# Fitting an antibody Fv to the strands and loop of a DUF971 protein

This site asks a binder to solve several chemical problems in a small space. Its strands carry greasy side chains and backbone groups that need hydrogen-bond partners if buried, its glycine-rich loop offers little to grip, and acidic and basic residues sit close together. The target is a DUF971 family protein from Silvimonas, possibly just one domain of it.

Target sequence: MTPQQVVLTAQTLLLDWGDGPLRLTHVQLRAACRCSQCEAARRQGRGQTPAQDIRITRVEPLGHYAVQLVFSDGHDRGIYPWSMLRQLAA

Starting Fv: VH: QVQLKQSDAELVKPGASVKISCKASGYTYTDPVIHWVKQKPEQGLDWIGYIRFSNDKTKYNEKFKDKVTLTADKSSSTASMHLNSLTSEDSAVYFCKRYDNLPGYWGQGTTLTVSS VL: DILMTQSHKFMSTSVGDRVSITCKASQDDNGVVAWYQQKPGRSPKVLIYSDSIRATGVPDRFTGSGSGTDFTLTISNVQSEDLTDYFCQQNKNGRETFGVGTKLELK

All the structures and binding outcomes here come from computation, and none has been measured. Binder residues are labelled VH or VL and numbered sequentially along each chain, not by an antibody scheme. Each mutant is compared with the reference, meaning the best design so far. At first that is the starting Fv, which the model cannot place on the target with confidence.

## The heavy- and light-chain CDRs

With VL D51G in CDR-L2 and VL G94N in CDR-L3, predicted binding is reduced. One mutation removes a carboxylate and the other replaces a flexible glycine with an amide. Neither mutant nor reference has a reliable pose, so contacts cannot explain the difference.

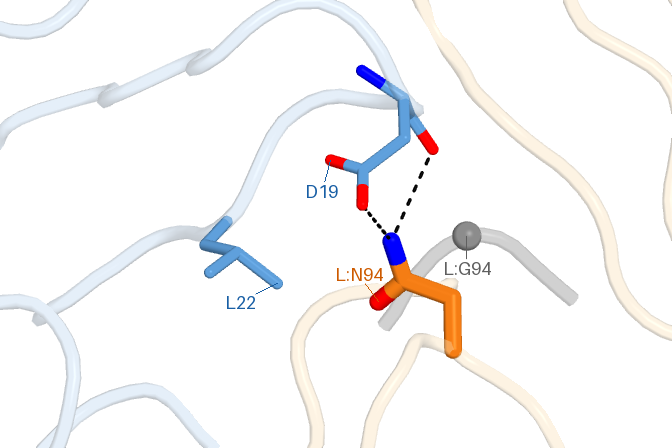
VL G94N near target Asp19 and Leu22, with the old side chain in gray, the new one in orange and target residues in blue. Dashes in these pictures mark polar contacts in a single prediction; the text follows the consensus of the predictions, so the two can differ.

VH V33N in CDR-H1 with VL N91Y in CDR-L3 gives a poorer predicted binder. A small hydrophobe becomes polar and an amide becomes a bulky ring, but there is still no dependable complex to interpret.

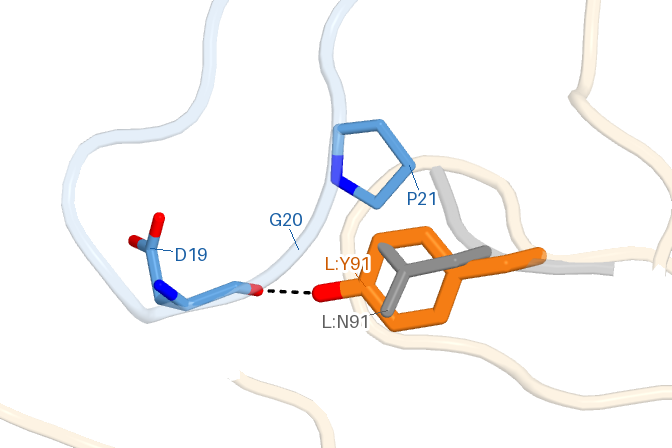
VL N91Y with target Asp19, Gly20 and Pro21.

Next come VH Y29S in CDR-H1 and VH L102Y in CDR-H3, and predicted binding is greatly improved. The Fv now has a credible pose, although neither new residue touches the target consistently at this stage. The pair may act through loop shape, but their roles cannot be separated. Both mutations enter the reference.

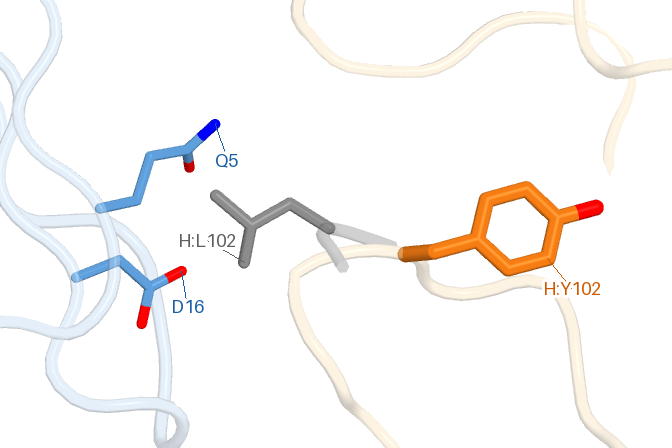
VH L102Y with target Gln5 and Asp16.

## Facing target Asp19, Pro21 and Arg23

Combining VH Y50G with VL G31E makes a far poorer predicted binder. In the reference, VH Tyr50 in CDR-H2 lies against target Asp19 and hydrogen-bonds to it, while the backbone of VL Gly31 in CDR-L1 bonds to target Arg23. The mutant has no well-defined pose. Deleting the ring and its hydroxyl is a plausible cause, though the added glutamate could contribute.

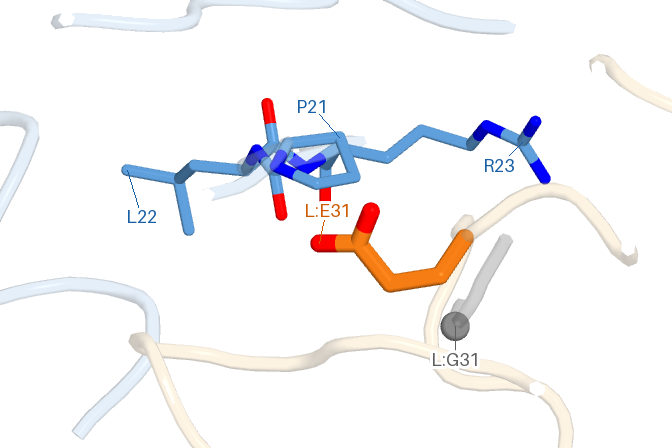
VL G31E laid onto the reference pose, with target Pro21, Leu22 and Arg23.

For VH V33R plus VL N30Y, predicted binding is sharply reduced. VH Val33 rests against target Asp19 and VL Asn30 against target Arg23, and after mutation the placement becomes uncertain. Arginine near a carboxylate and an aromatic ring near a guanidinium both sound attractive, but the larger side chains may not fit.

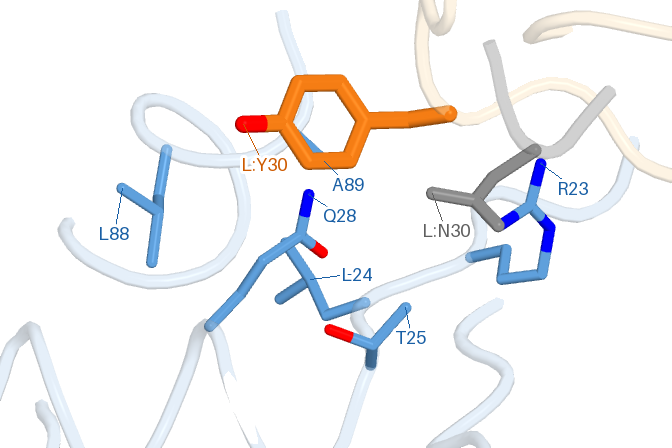
VL N30Y with target Arg23, Leu24, Thr25, Gln28, Leu88 and Ala89.

The VL N30I, VL N91S mutant is a much poorer predicted binder. The two asparagines contact target Arg23 and Pro21, respectively, and the model cannot dock their replacements reliably. Isoleucine gives up a polar group beside a charged residue, and serine shortens the reach toward the proline. Either could matter.

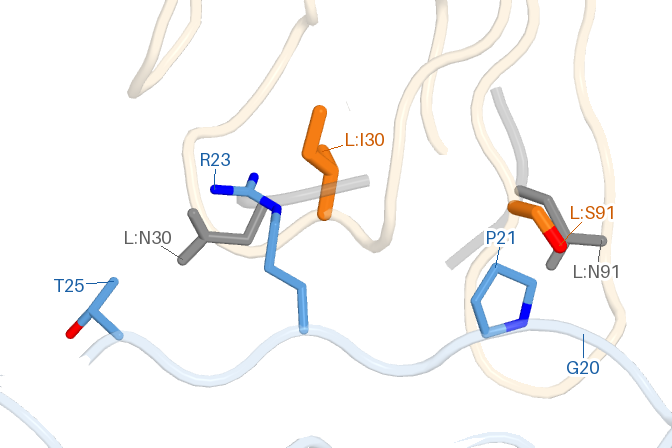
VL N91S and VL N30I with target Gly20, Pro21, Arg23 and Thr25.

When VL N30L is paired with VL V32F, predicted binding is reduced. VL Phe32 keeps the valine's contact with target Pro21 and adds target Leu14. VL Leu30 forms a backbone hydrogen bond to target Arg23, where the asparagine simply packed, but the bond from VL Gly31 disappears. This suggests that CDR-L1 shifts to accommodate the new residues, and the added hydrophobic contact does not repay the cost.

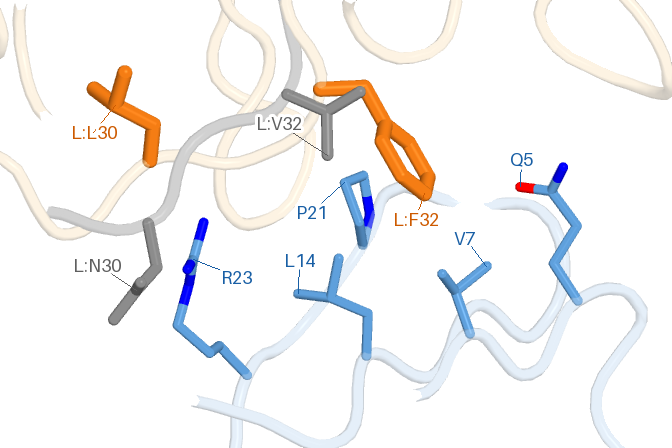
VL V32F and VL N30L, with the old binder laid onto the new pose, beside target Gln5, Val7, Leu14, Pro21 and Arg23.

## The light chain and the target's C-terminal end

With VL G31P, VL S52T and VL K92H together, predicted binding is essentially unchanged. VL Pro31 preserves the backbone bond to target Arg23, presumably through its carbonyl, since proline has no amide hydrogen. VL 52 in CDR-L2 makes no lasting contact as either residue. In CDR-L3, VL Lys92 only grazes target Pro21 and Ala89, whereas histidine packs against Ala89 and bonds to its backbone. That extra bond brings no net gain, and the reference stays.

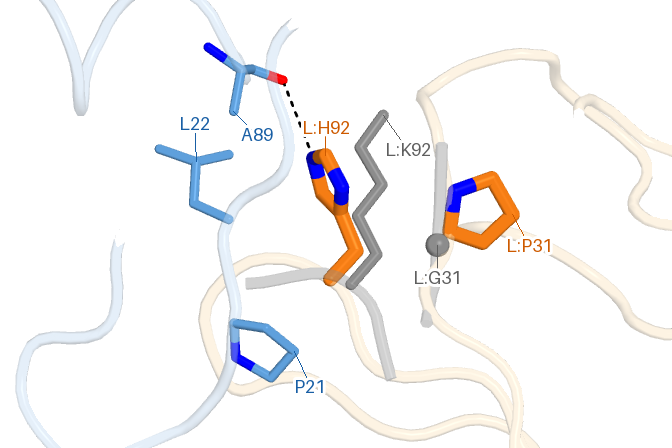
VL K92H and VL G31P with target Pro21, Leu22 and Ala89.

Taking just VL S52T and VL K92H yields a better predicted binder. VL Thr52 again has no persistent contact, and VL His92 now merely brushes target Pro21, Leu22 and Ala89, so the contacts do not account for the gain. Both mutations are carried forward. Comparison with the previous mutant suggests that VL Pro31 carries a cost in this background.

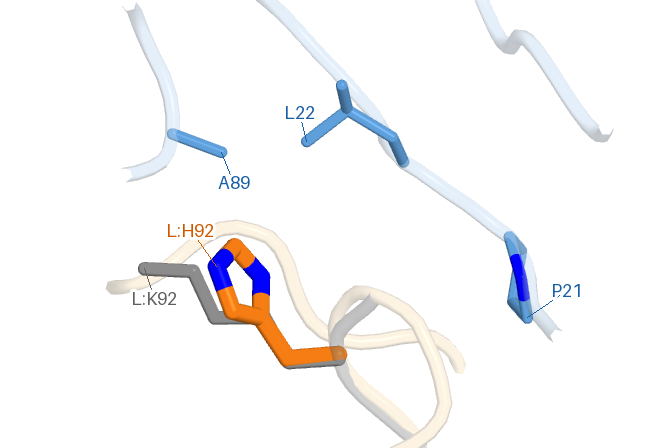
VL K92H with target Pro21, Leu22 and Ala89.

## The target loop from Trp17 to Pro21

The combination of VH R52S, VH K57D and VL G31T leaves predicted binding greatly reduced. In CDR-H2, VH Arg52 bonds to the backbone of target Trp17 and packs against Gly18. VH Lys57 forms a salt bridge with target Asp19, although it also sits near the like-charged target Arg86. The mutant cannot be positioned with confidence, perhaps because it loses a long hydrogen-bond donor and sets an acid facing an acid. Threonine at VL 31 may also disturb the backbone bond to target Arg23.

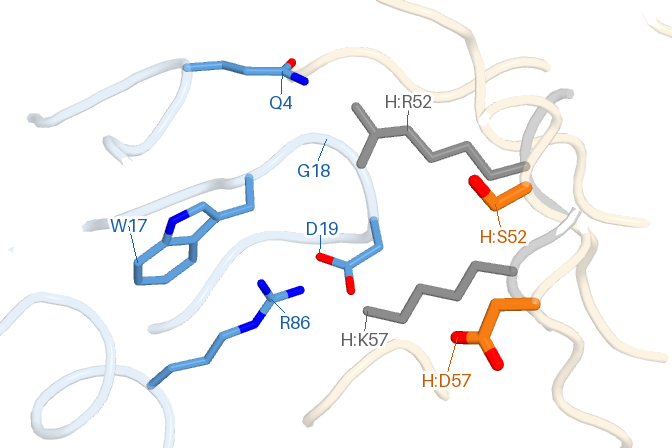
VH R52S and VH K57D with target Gln4, Trp17, Gly18, Asp19 and Arg86.

VH R52N, VL N93R and VL G94E together produce a far poorer predicted binder. Besides the VH Arg52 contacts, the reference has a backbone-to-backbone bond between VL Asn93 and target Pro21, while VL Gly94 skims target residues 19 to 21. No reliable pose survives. Asparagine may be too short to stand in for arginine, and glutamate brings bulk and negative charge close to target Asp19.

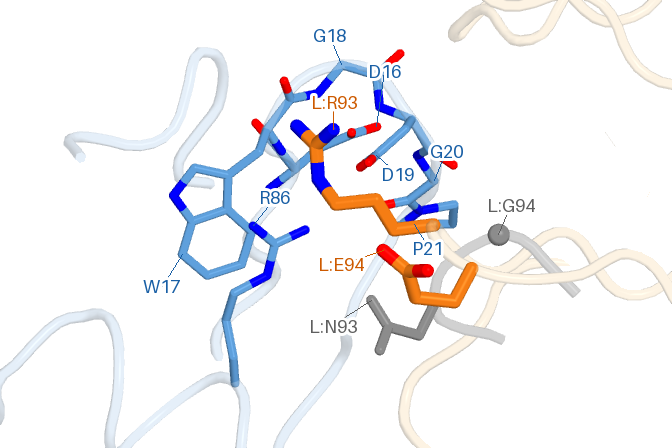
VL N93R and VL G94E laid onto the reference pose, with target residues Asp16 to Pro21 and Arg86.

With VH P103V, VL G31P and VL E96D, predicted binding is improved. Neither VH 103 in CDR-H3 nor VL 96 in CDR-L3 holds a contact before or after, and VL Pro31 keeps the bond to target Arg23. The differences appear elsewhere. VH Ser29 and the backbone of VH Asp31 gain hydrogen bonds to target Gln4, and VH Val33 gains contact with target Gly18.

Meanwhile, VH Lys57 loses both its salt bridge to target Asp19 and its proximity to target Arg86, and VH Tyr99 loses a bond to target Asp16. The heavy chain seems to settle differently, possibly because moving prolines reshapes the loops. No single mutation can take the credit, and all three join the reference.

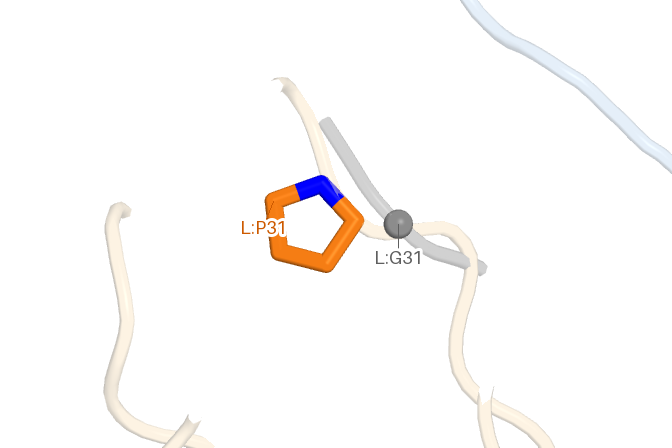
VL G31P, with no target residue close enough to be drawn.

## CDR-H3 and the surrounding contacts

Introducing VH Y99H and VL V32M gives a much poorer predicted binder. VH Tyr99 in CDR-H3 covers target Asp19, Gly20 and Pro21, and VL Val32 nestles against target Leu14, Pro21, Leu22 and Arg23. The mutant lacks a trustworthy pose. Histidine offers a smaller, more polar face and methionine is longer and floppier, so the pair probably spoils the fit around target Pro21.

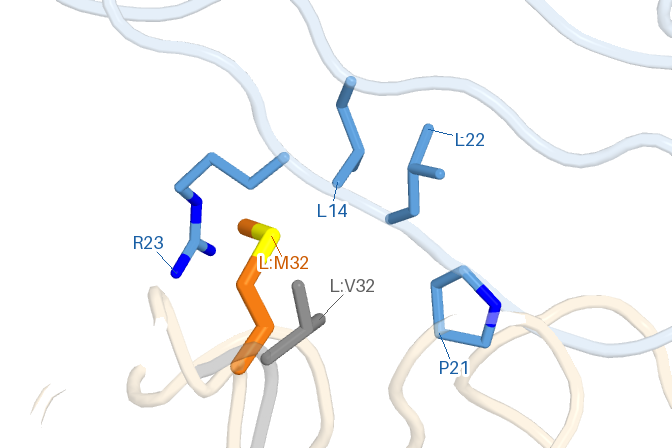
VL V32M laid onto the reference pose, with target Leu14, Pro21, Leu22 and Arg23.

For VH R52M with VH Y102R, predicted binding is strongly reduced. In the current reference, VH Tyr102 packs against target Gln5, Val7, Leu14, Leu15, Asp16 and Pro21, and bonds to the backbones of target Val6 and Leu14. Tyrosine suits this spot because it can cover nonpolar surface while pairing with exposed backbone. VH Arg52 touches target Met1 and bonds to the Trp17 backbone, despite lying near target Arg86.

The mutant adopts a different pose, in which VH Met52 has no steady partner and VH Arg102 only packs on target Gly18 and pairs with its backbone. Removing the like-charge pairing evidently does not offset these losses.

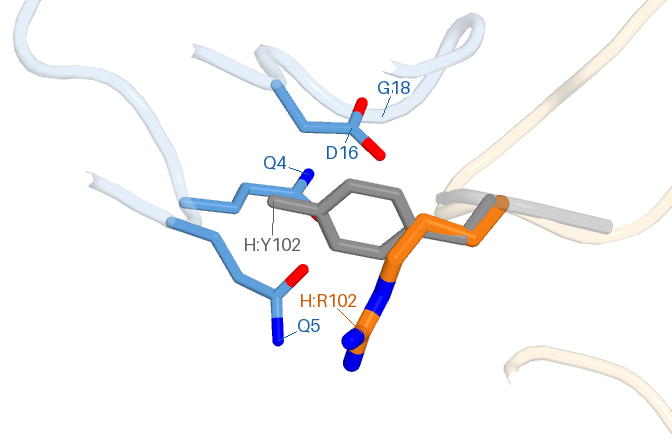
VH Y102R, with the old binder laid onto the new pose, beside target Gln4, Gln5, Asp16 and Gly18.

The VL D51E, VL G94D mutant is a far poorer predicted binder. VL Glu51 retains the aspartate's salt bridge to target Arg23. VL Asp94 gains one with target Arg86, but it also presses against the like-charged Asp19, which glycine hardly touched. VH Arg52 now bridges to that aspartate and VL Asn91 contacts target Pro21. However, VH His35 and VH Tyr50 lose their packing and hydrogen bond to Asp19, respectively, and VL Val32 leaves target Leu22. The new salt bridges apparently cannot compensate for the disturbed fit.

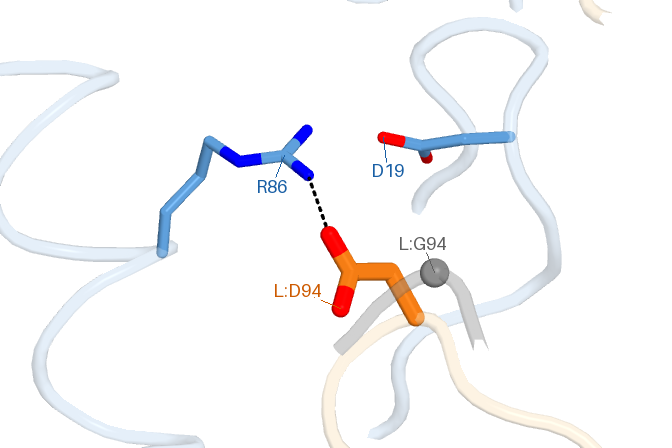
VL G94D with target Asp19 and Arg86.

With VH Y102Q, VL D51Y and VL N91Y, predicted binding is heavily reduced. These mutations remove the broad VH Tyr102 contact, the acid paired with target Arg23, and an asparagine that bonds to the backbone of target Asp19 and packs on Gly20. The model finds no convincing placement, and any of the three could be responsible.

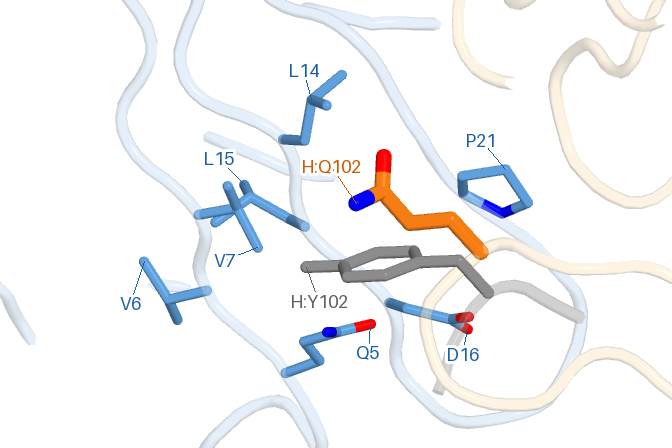
VH Y102Q with target Gln5, Val6, Val7, Leu14, Leu15, Asp16 and Pro21.

The conservative pair VH V33I and VL D51E is a poorer predicted binder. Isoleucine touches target Gly18 and Asp19 just as valine does, the salt bridge to target Arg23 persists, and VL Asn91 adds contact with target Pro21. The contacts offer no clear explanation, although one extra carbon at either position may strain a close fit.

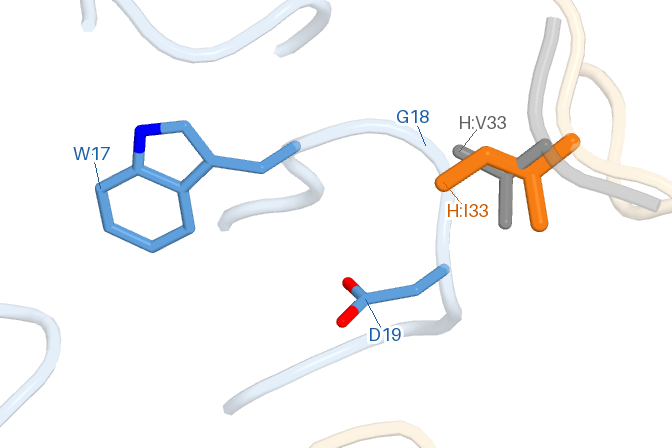
VH V33I with target Trp17, Gly18 and Asp19.

## What this target wants from a binder

The best design overall carries VH Y29S, L102Y and P103V with VL G31P, S52T, K92H and E96D. It is a far better predicted binder than the starting Fv, and its interface is modelled with confidence.

Final Fv: VH: QVQLKQSDAELVKPGASVKISCKASGYTSTDPVIHWVKQKPEQGLDWIGYIRFSNDKTKYNEKFKDKVTLTADKSSSTASMHLNSLTSEDSAVYFCKRYDNYVGYWGQGTTLTVSS VL: DILMTQSHKFMSTSVGDRVSITCKASQDDNPVVAWYQQKPGRSPKVLIYSDTIRATGVPDRFTGSGSGTDFTLTISNVQSEDLTDYFCQQNHNGRDTFGVGTKLELK

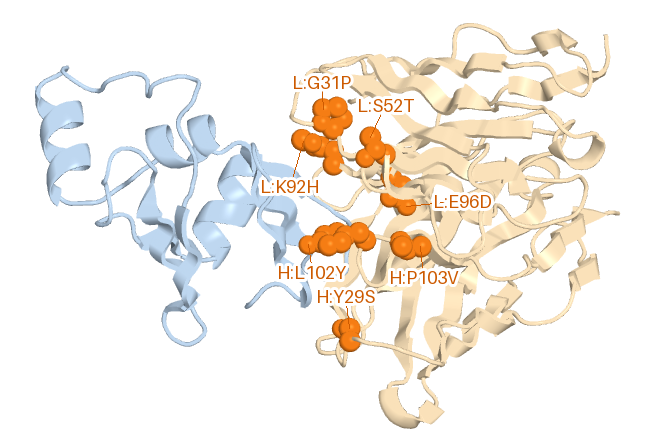
The whole final complex, with the target in pale blue, the binder in pale orange and side chains that differ from the start as orange spheres.

Because the mutations always come in groups, preferences at single positions are inferences. The predictions favor tyrosine at VH 102, spanning the target's strands and bonding to their backbone, and at VH 99, lying over the loop. Around target Asp19 they favor the hydrogen-bonding side chains of VH His35, VH Tyr50 and VL Asn91, with a compact valine at VH 33 and the long reach of VH Arg52 toward the Trp17 backbone.

On the light-chain side, the predictions favor a small hydrophobe at VL 32 against target Leu14 and Pro21. Target Arg23 is met by a short acid at VL 51, a backbone bond from VL 31 and asparagine at VL 30, which also bonds to target Gln28. At the edges, VH Ser29 and the VH Asp31 backbone hold target Gln4, and VL His92 rests on target Ala90.

The changes to avoid are larger side chains at VH 33 or VL 32, hydrophobes at VL 30, an acid in place of VL Gly94 beside target Asp19, and loss of the interface tyrosines or VH Arg52. Here the predictions favor preserving the close fit around the target loop over adding another salt bridge or a bigger ring.